# Redesigning a minibinder for eIF1b, one trial at a time

The target is eukaryotic translation initiation factor 1b isoform X2, from Bilateria; the sequence used may be just one domain of it. The binder is a small designed protein of 85 residues. No one has measured affinity for any of these designs: the structures are computed, and so is every verdict on binding.

Target sequence: MSTIQNLQSFGTEDYIHIRIQQRNGRKTLTTVQGIADDYDKKKLVKAFKKKFACNGTVIEHPEYGEVIQLQGDQRKNICQFLLEVGIVKEEQLKVHGF

Starting binder sequence: NNNLENGIDISEAEQERLGRELFNRVRGMPEGERAAAIRERVREFVRAGMSRHSIIATLVRMRRMTSNPILREQIFDVQIEVYVQ

Co-folded model of the target and the binder:
């Protein structure tokens, strides 16, 4: 049993990914990918919109499934929310574009 | 600002103990009464001075104790309520 030497290989596909999207002349969008299926993402979007005073929706991505999309650069706000509500641990977050 | 204004943090062992106590209490209840019981327990935690962080951590541990999707969602609703209120 050689599991000790494999400890560092787990968990990399289980990240929650937070990305921004910026287009020429258009407002920034923030996407949140990878939240576990047993969390109601529509309820999360409703809470995000209220807490961050922003627009948002759940979209279906061909590759990633349900993805949360918010208006604006919400990267810091989303990280704080997810950690404080207990959906994610800090080591499970990957924030892109910093 | 004083951290005591946000309540008192409890240990992981206490979070686990309180989460298990609440789980055992609600799983013996009719499904329609469980959400109200969880919210009432949270109010007791607030009156006892528990921090918002510790209350949520307790609910996170409670949620991990069940695979019942309805109960998991009921607990999650309260987690959100504690954070956004």

The site on the target has three parts. A loop carries D38, Y39 and D40, so it is acidic with an aromatic ring in the middle. The helix after it offers K43, L44, A47, K50 and K51, which mix positive charge with small greasy patches. A second helix and the loop beyond it add F81, E84, V85, G86, I87 and K89.

The starting binder meets this site mainly with its helices 3 and 4. On helix 3, I56 and V60 lie against the E84 to G86 stretch, while R63 pairs with D38 and rests on Y39. On helix 4, R72 also pairs with D38, E73 and D77 pair with K43, F76 sits among Y39, L44 and I87, and Y83 and V84 cover F81. Each trial below changes the parent, meaning the best design so far.

## Trial 1: I75V

Would ordering I75V give me a better binder than I have now? No, an equivalent binder is predicted, and the parent stays as it was.

I75 is on helix 4 of the binder, but its side chain has no lasting contact with the target, and neither does the valine. Both are greasy and branched, differing by one carbon. A small change away from the interface plausibly leaves binding alone.

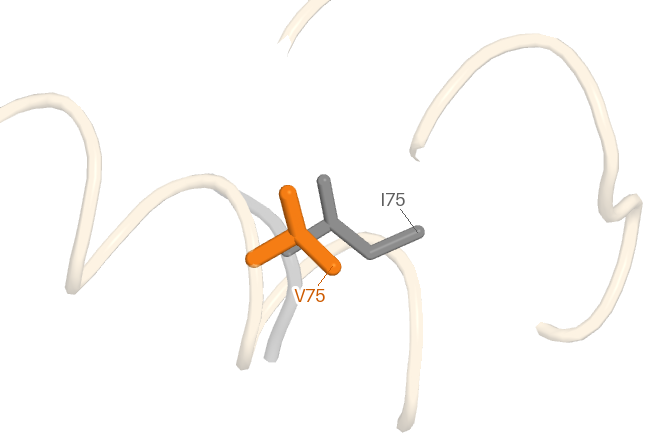
Close-up of I75V, with the old side chain in gray and the new one in orange; no target residue (blue) is close enough to be drawn. Here and below, any dashes link polar atoms that lie close in one sampled model; the description keeps to bonds found in a majority of the models.

## Trial 2: R63S

Would the R63S variant outcompete the parent for the target? No, the prediction is that it would lose, so R63 stays.

In the parent, R63 on helix 3 forms a salt bridge with the target's D38, hydrogen-bonds to D38's backbone and to Y39, and lies against Y39's ring. Serine is short and uncharged, so it can't rebuild that salt bridge. The loss may contribute, but the model finds no reliable placement for the variant, so its actual contacts are unknown.

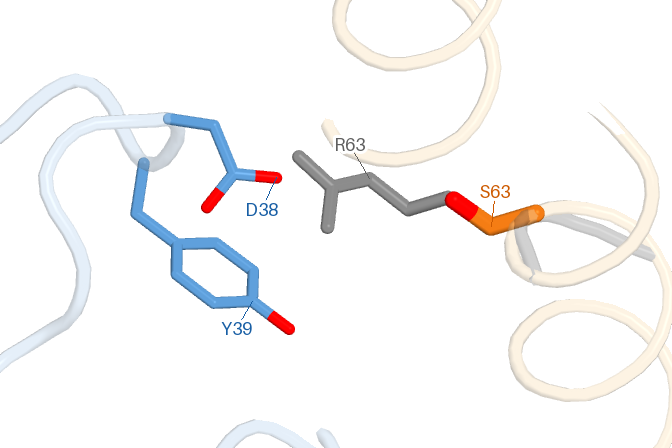
Close-up of R63S, laid onto the earlier design's pose, with the target's D38 and Y39.

## Trial 3: F76M and D77L

Should F76M with D77L be considered a gain-of-binding variant? No, it is predicted to lose binding, and by a large margin. The parent is unchanged.

These neighbors sit on helix 4. F76 fills the space between the target's Y39, L44 and I87, and D77 forms a salt bridge with K43. Leucine has no charge to offer K43, which may be part of the problem. The two mutations came together, though, and the variant has no trustworthy pose, so the blame can't be divided.

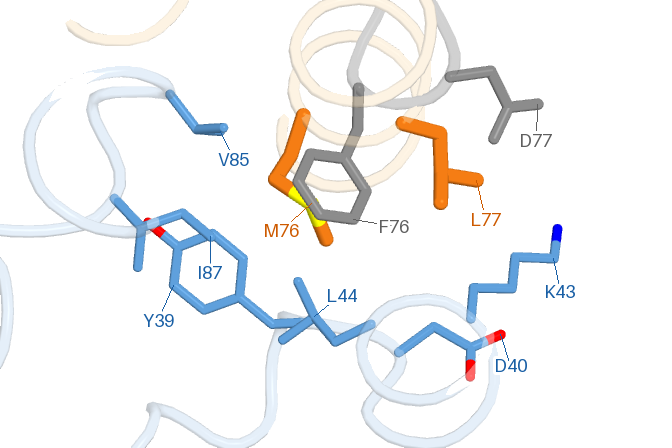
Close-up of F76M and D77L, with the target's Y39, D40, K43, L44, V85 and I87.

## Trial 4: R63L and F76L

Would ordering R63L with F76L give me a better binder than I have now? No, a worse binder is expected, and neither mutation is kept.

This pair swaps both of the parent's partners for Y39. R63 also holds D38, while F76 reaches L44 and I87. Leucine is greasy but neither charged nor aromatic, so it can't copy the arginine's pairing with D38 or the phenylalanine's ring. Once again the model can't place the variant with confidence, and the pair doesn't show which change matters more.

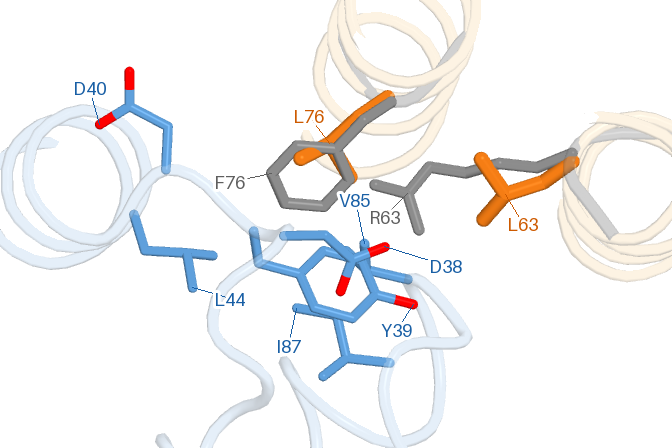
Close-up of F76L and R63L, laid onto the earlier design's pose, with the target's D38, Y39, D40, L44, V85 and I87.

## Trial 5: R63N

Would the R63N variant outcompete the parent for the target? Yes, by prediction it plausibly would, and N63 joins the parent.

The asparagine makes no lasting contact with the target, so all of R63's bonds to D38 and Y39 are gone. The pose shifts as well: V60 now touches V85, and Y83's backbone hydrogen-bonds to K51, while R72 loses its salt bridge with D38 and R64 moves away from the like-charged K89. Those changes may compensate for the loss. Serine gave up the same arginine and fared worse, so losing the salt bridge can't be the whole story, and the contacts don't explain why the two differ.

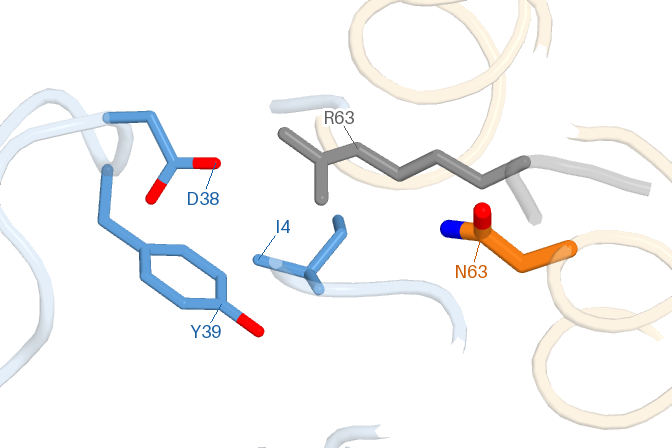
Close-up of R63N, with the target's I4, D38 and Y39.

## Trial 6: V84M

Should V84M be considered a gain-of-binding variant? No, the prediction is a loss of binding, and V84 stays in the parent.

Position 84 is near the end of helix 4, where valine rests on the target's A47. Methionine is longer and also reaches K50 and K51. The pose moves with it, however: Y83 touches V85 again, but its backbone loses the hydrogen bond to K51, and V60 comes off V85. The extra reach may simply not pay for what the shift costs.

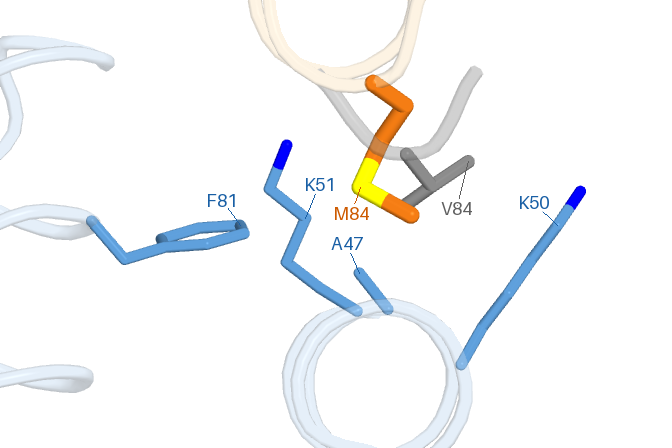
Close-up of V84M, with the target's A47, K50, K51 and F81.

## Trial 7: T66Q

Would ordering T66Q give me a better binder than I have now? No, a worse binder is predicted, and T66 remains.

T66 is in the loop between helices 3 and 4. Neither the threonine nor the glutamine has a steady contact with the target. The one recorded difference is elsewhere, where F76 no longer touches V85. That is thin evidence, and the contacts don't really account for the result.

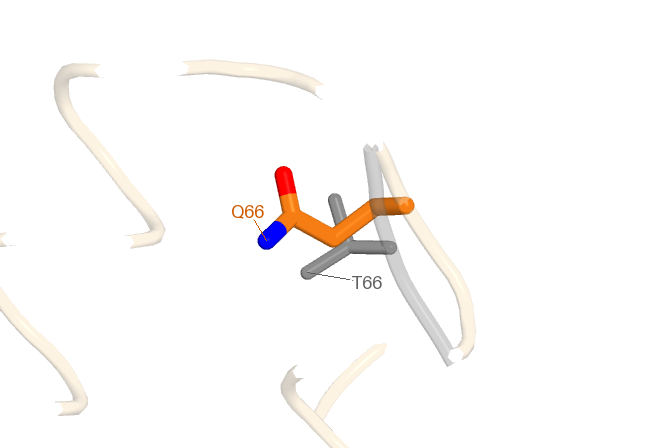
Close-up of T66Q; no target residue is close enough to be drawn.

## Trial 8: I56K and V84R

Would the variant with I56K and V84R outcompete the parent for the target? No, it is predicted to lose badly, and the parent carries on without either mutation.

I56, on helix 3, lies against the target's E84 and V85, and V84 rests on A47. Both are greasy residues replaced by long, positively charged ones. At position 84 the new charge would be near K50 and K51, so repulsion is a reasonable suspicion. With no dependable pose and two mutations at once, it stays a suspicion.

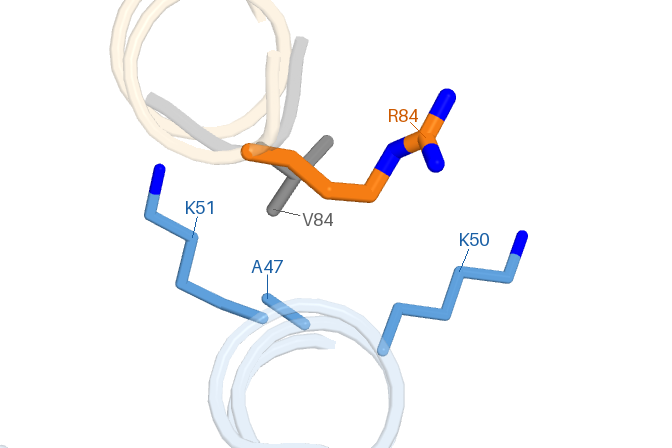
Close-up of V84R, with the target's A47, K50 and K51.

## Trial 9: R72M

Should R72M be considered a gain-of-binding variant? No, a large loss of binding is predicted, and R72 stays.

R72 is near the start of helix 4. It paired with D38 in the starting design, but in the current parent it has no steady contact. The contacts therefore don't explain such a heavy penalty. Methionine does remove a positive charge facing an acidic loop, which may matter even without a fixed partner. The variant's own pose is too uncertain to help.

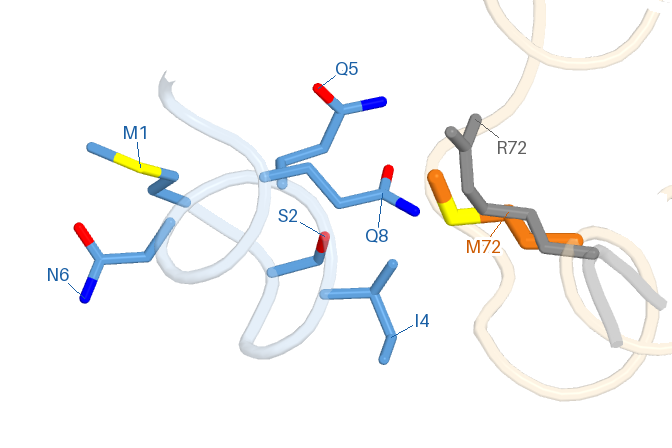
Close-up of R72M, with the target's M1, S2, I4, Q5, N6 and Q8.

## Trial 10: R64A and E73Q

Would ordering R64A with E73Q give me a better binder than I have now? No, a worse binder is expected, and both original residues are kept.

R64 on helix 3 touches nothing steadily, before or after the change. E73 on helix 4 has a salt bridge with the target's K43. Glutamine is similar in size but neutral, so that bridge goes, leaving only a marginal contact with D38. The lost charge pairing is the likelier reason, although R64A was never tried alone.

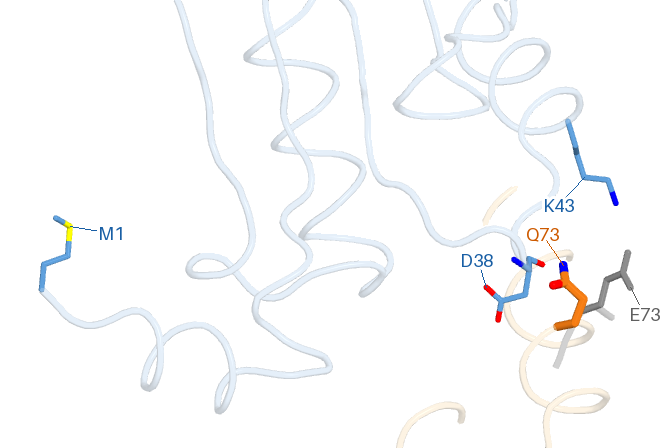
Close-up of E73Q, with the target's M1, D38 and K43.

## Trial 11: M62A

Would the M62A variant outcompete the parent for the target? Yes, it plausibly would, according to the prediction, and A62 is carried forward.

M62 is on helix 3, with no steady contact to the target. The much smaller alanine has none either, and no other contact is recorded as changing. The interface offers no explanation here, so the benefit is best taken as an unexplained prediction.

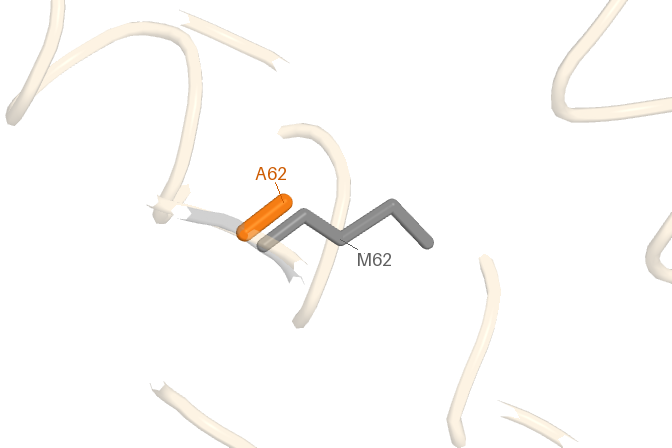
Close-up of M62A; no target residue is close enough to be drawn.

## Trial 12: Y83A and V84A

Should Y83A with V84A be considered a gain-of-binding variant? Yes, it is predicted to gain binding, and both alanines enter the parent.

Y83 lay against the target's K51 and F81 and hydrogen-bonded to K51 through its backbone. A83 keeps only F81, while A84 still rests on A47. Nearby, Q85's backbone takes up a hydrogen bond to K51, and D77 and I80 settle against K43. Trimming two side chains may let this end of the helix sit differently, with the new contacts making up for the lost ones. The mutations weren't separated.

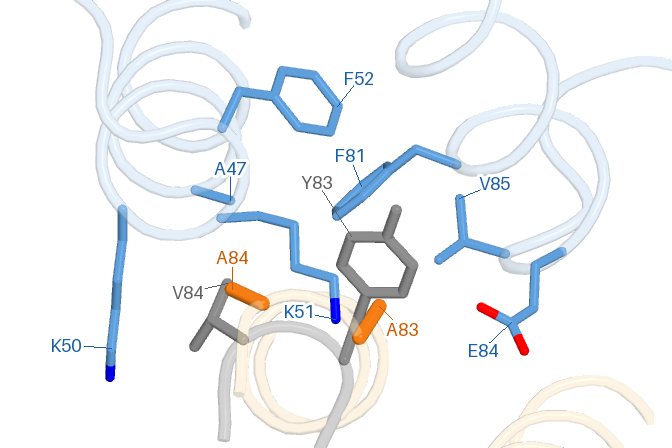
Close-up of Y83A and V84A, with the target's A47, K50, K51, F52, F81, E84 and V85.

## Trial 13: N63R and A84M

Would ordering N63R with A84M give me a better binder than I have now? Yes, a better binder is predicted, and both mutations are kept.

R63 recovers its salt bridge with D38, the hydrogen bond to D38's backbone and the contact with Y39. M84 spreads over A47, K50, K51 and F81, where alanine touched only A47. In the shifted pose R72 pairs with D38 again and A83 reaches V85, though H53 loses a hydrogen bond to E84. Opposite charges meeting at D38 probably help. Both residues had fared worse than their alternatives when Y83 was present, so the surroundings seem to matter, and the pair leaves the credit shared.

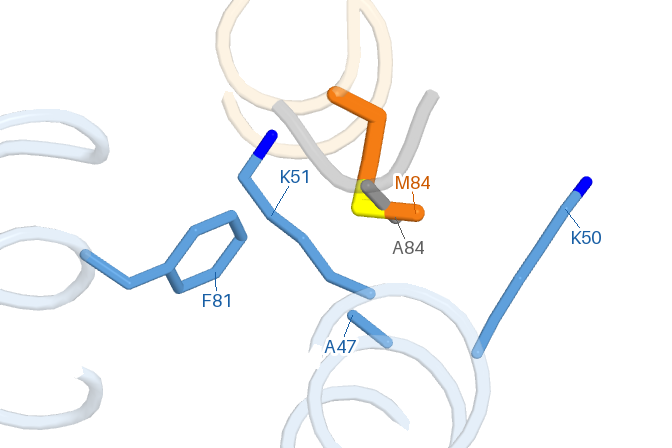
Close-up of A84M, with the target's A47, K50, K51 and F81.

## Trial 14: R34Q

Would the R34Q variant outcompete the parent for the target? Plausibly not; the two are predicted to be evenly matched, and R34 stays.

R34 is on helix 2 and has no steady contact with the target. Glutamine removes its charge but is equally uninvolved. With nothing gained or lost at the interface, a neutral result is unsurprising.

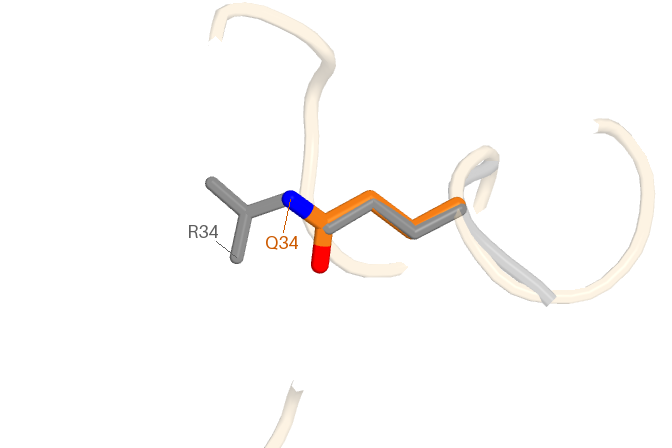
Close-up of R34Q; no target residue is close enough to be drawn.

## Trial 15: T58I and M84T

Should T58I with M84T be considered a gain-of-binding variant? No, it is predicted to lose binding, and the parent keeps T58 and M84.

Position 58, on helix 3, has no steady contact with either residue. At position 84, the shorter, more polar threonine keeps F81 but gives up A47, K50 and K51. That lost coverage is the likelier cause, though T58I can't be ruled out as a contributor.

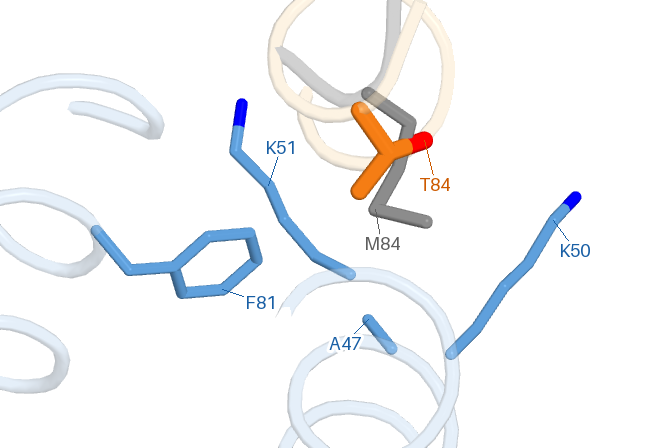
Close-up of M84T, with the target's A47, K50, K51 and F81.

## Trial 16: F76G

Would ordering F76G give me a better binder than I have now? Yes, a better binder is predicted, and G76 goes into the parent.

On paper this looks costly. F76 was lodged among Y39, L44 and I87, and glycine, having no side chain, only grazes Y39. E73 and D77 also lose their salt bridges with K43. In return, E73 forms a backbone-to-backbone hydrogen bond with D38, and R72 now lies against D38 as well as pairing with it. Removing the bulky ring may let helix 4 approach the acidic loop more closely, but the contacts alone wouldn't have forecast a gain.

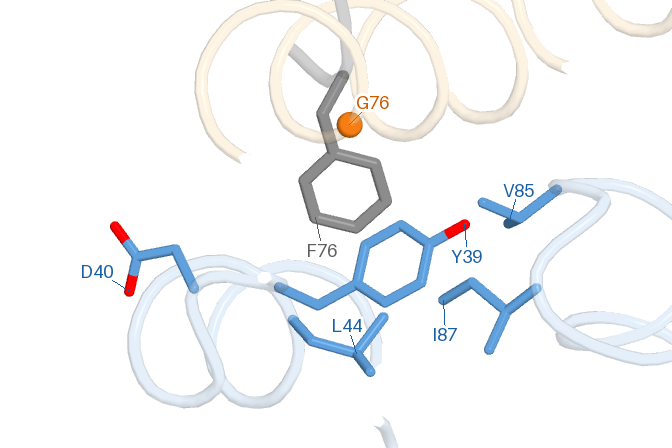
Close-up of F76G, with the target's Y39, D40, L44, V85 and I87.

## Trial 17: R72Y

Would the R72Y variant outcompete the parent for the target? No, it is predicted to lose by a wide margin, and R72 stays.

R72 both pairs with D38 and lies against it. Tyrosine is large enough to make contact but has no positive charge, so the salt bridge can't survive. That loss is a sensible explanation, although the variant's pose is too uncertain to show what the ring does instead.

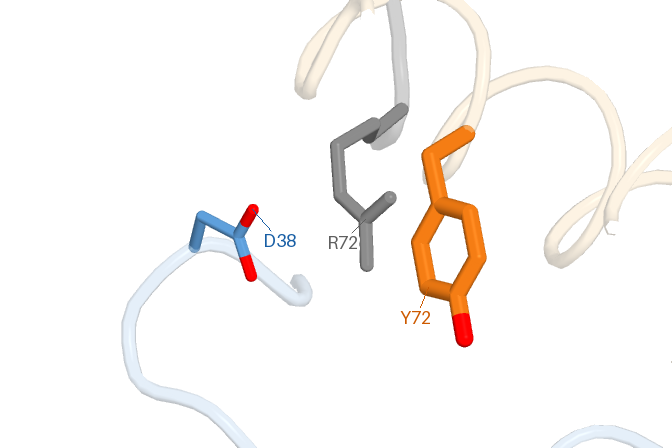
Close-up of R72Y, with the target's D38.

## The final design

The best design overall is the one from trial 16. It differs from the start by M62A, F76G, Y83A and V84M, with position 63 back to arginine, and it is predicted to bind far better than the starting design.

Final binder sequence: NNNLENGIDISEAEQERLGRELFNRVRGMPEGERAAAIRERVREFVRAGMSRHSIIATLVRARRMTSNPILREQIGDVQIEVAMQ

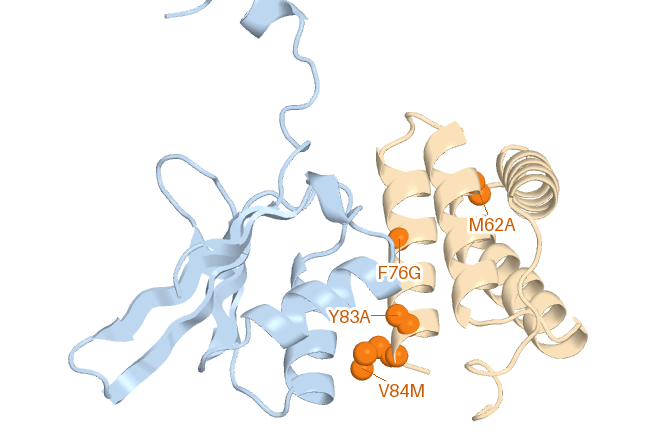
The whole final complex, with the target in pale blue, the binder in pale orange, and the side chains that differ from the start as orange spheres.

## What this target wants from a binder

The predictions favor positive charge facing the acidic loop. R72 is the clearest case: methionine and tyrosine, each tried alone, were both heavily penalized. R63 also pairs with D38 in the final design, but its value depends on context, since asparagine beat it in the original setting.

Around the target's A47, K50, K51 and F81, they favor a long, greasy, uncharged side chain at position 84, provided its neighbor is small. Methionine did poorly beside Y83 and well beside A83, though it arrived with N63R. Arginine at 84 is best avoided near those lysines, with the caveat that it was tried only alongside I56K.

K43 suits acidic partners. In the final design E81 provides the salt bridge, so the earlier ones from E73 and D77 aren't indispensable, even if the paired mutations that removed them scored poorly. I56 and V60 supply greasy contact with V85 and G86, and Q79 adds hydrogen bonds to Y39 and to V85's backbone.

Finally, more contact isn't automatically better. Glycine at 76 was favored over a well-packed phenylalanine, while the leucine and methionine versions failed only in combination with other changes. Changes away from the interface can be neutral, like I75V and R34Q, or matter for reasons the contacts don't show, like M62A and T66Q.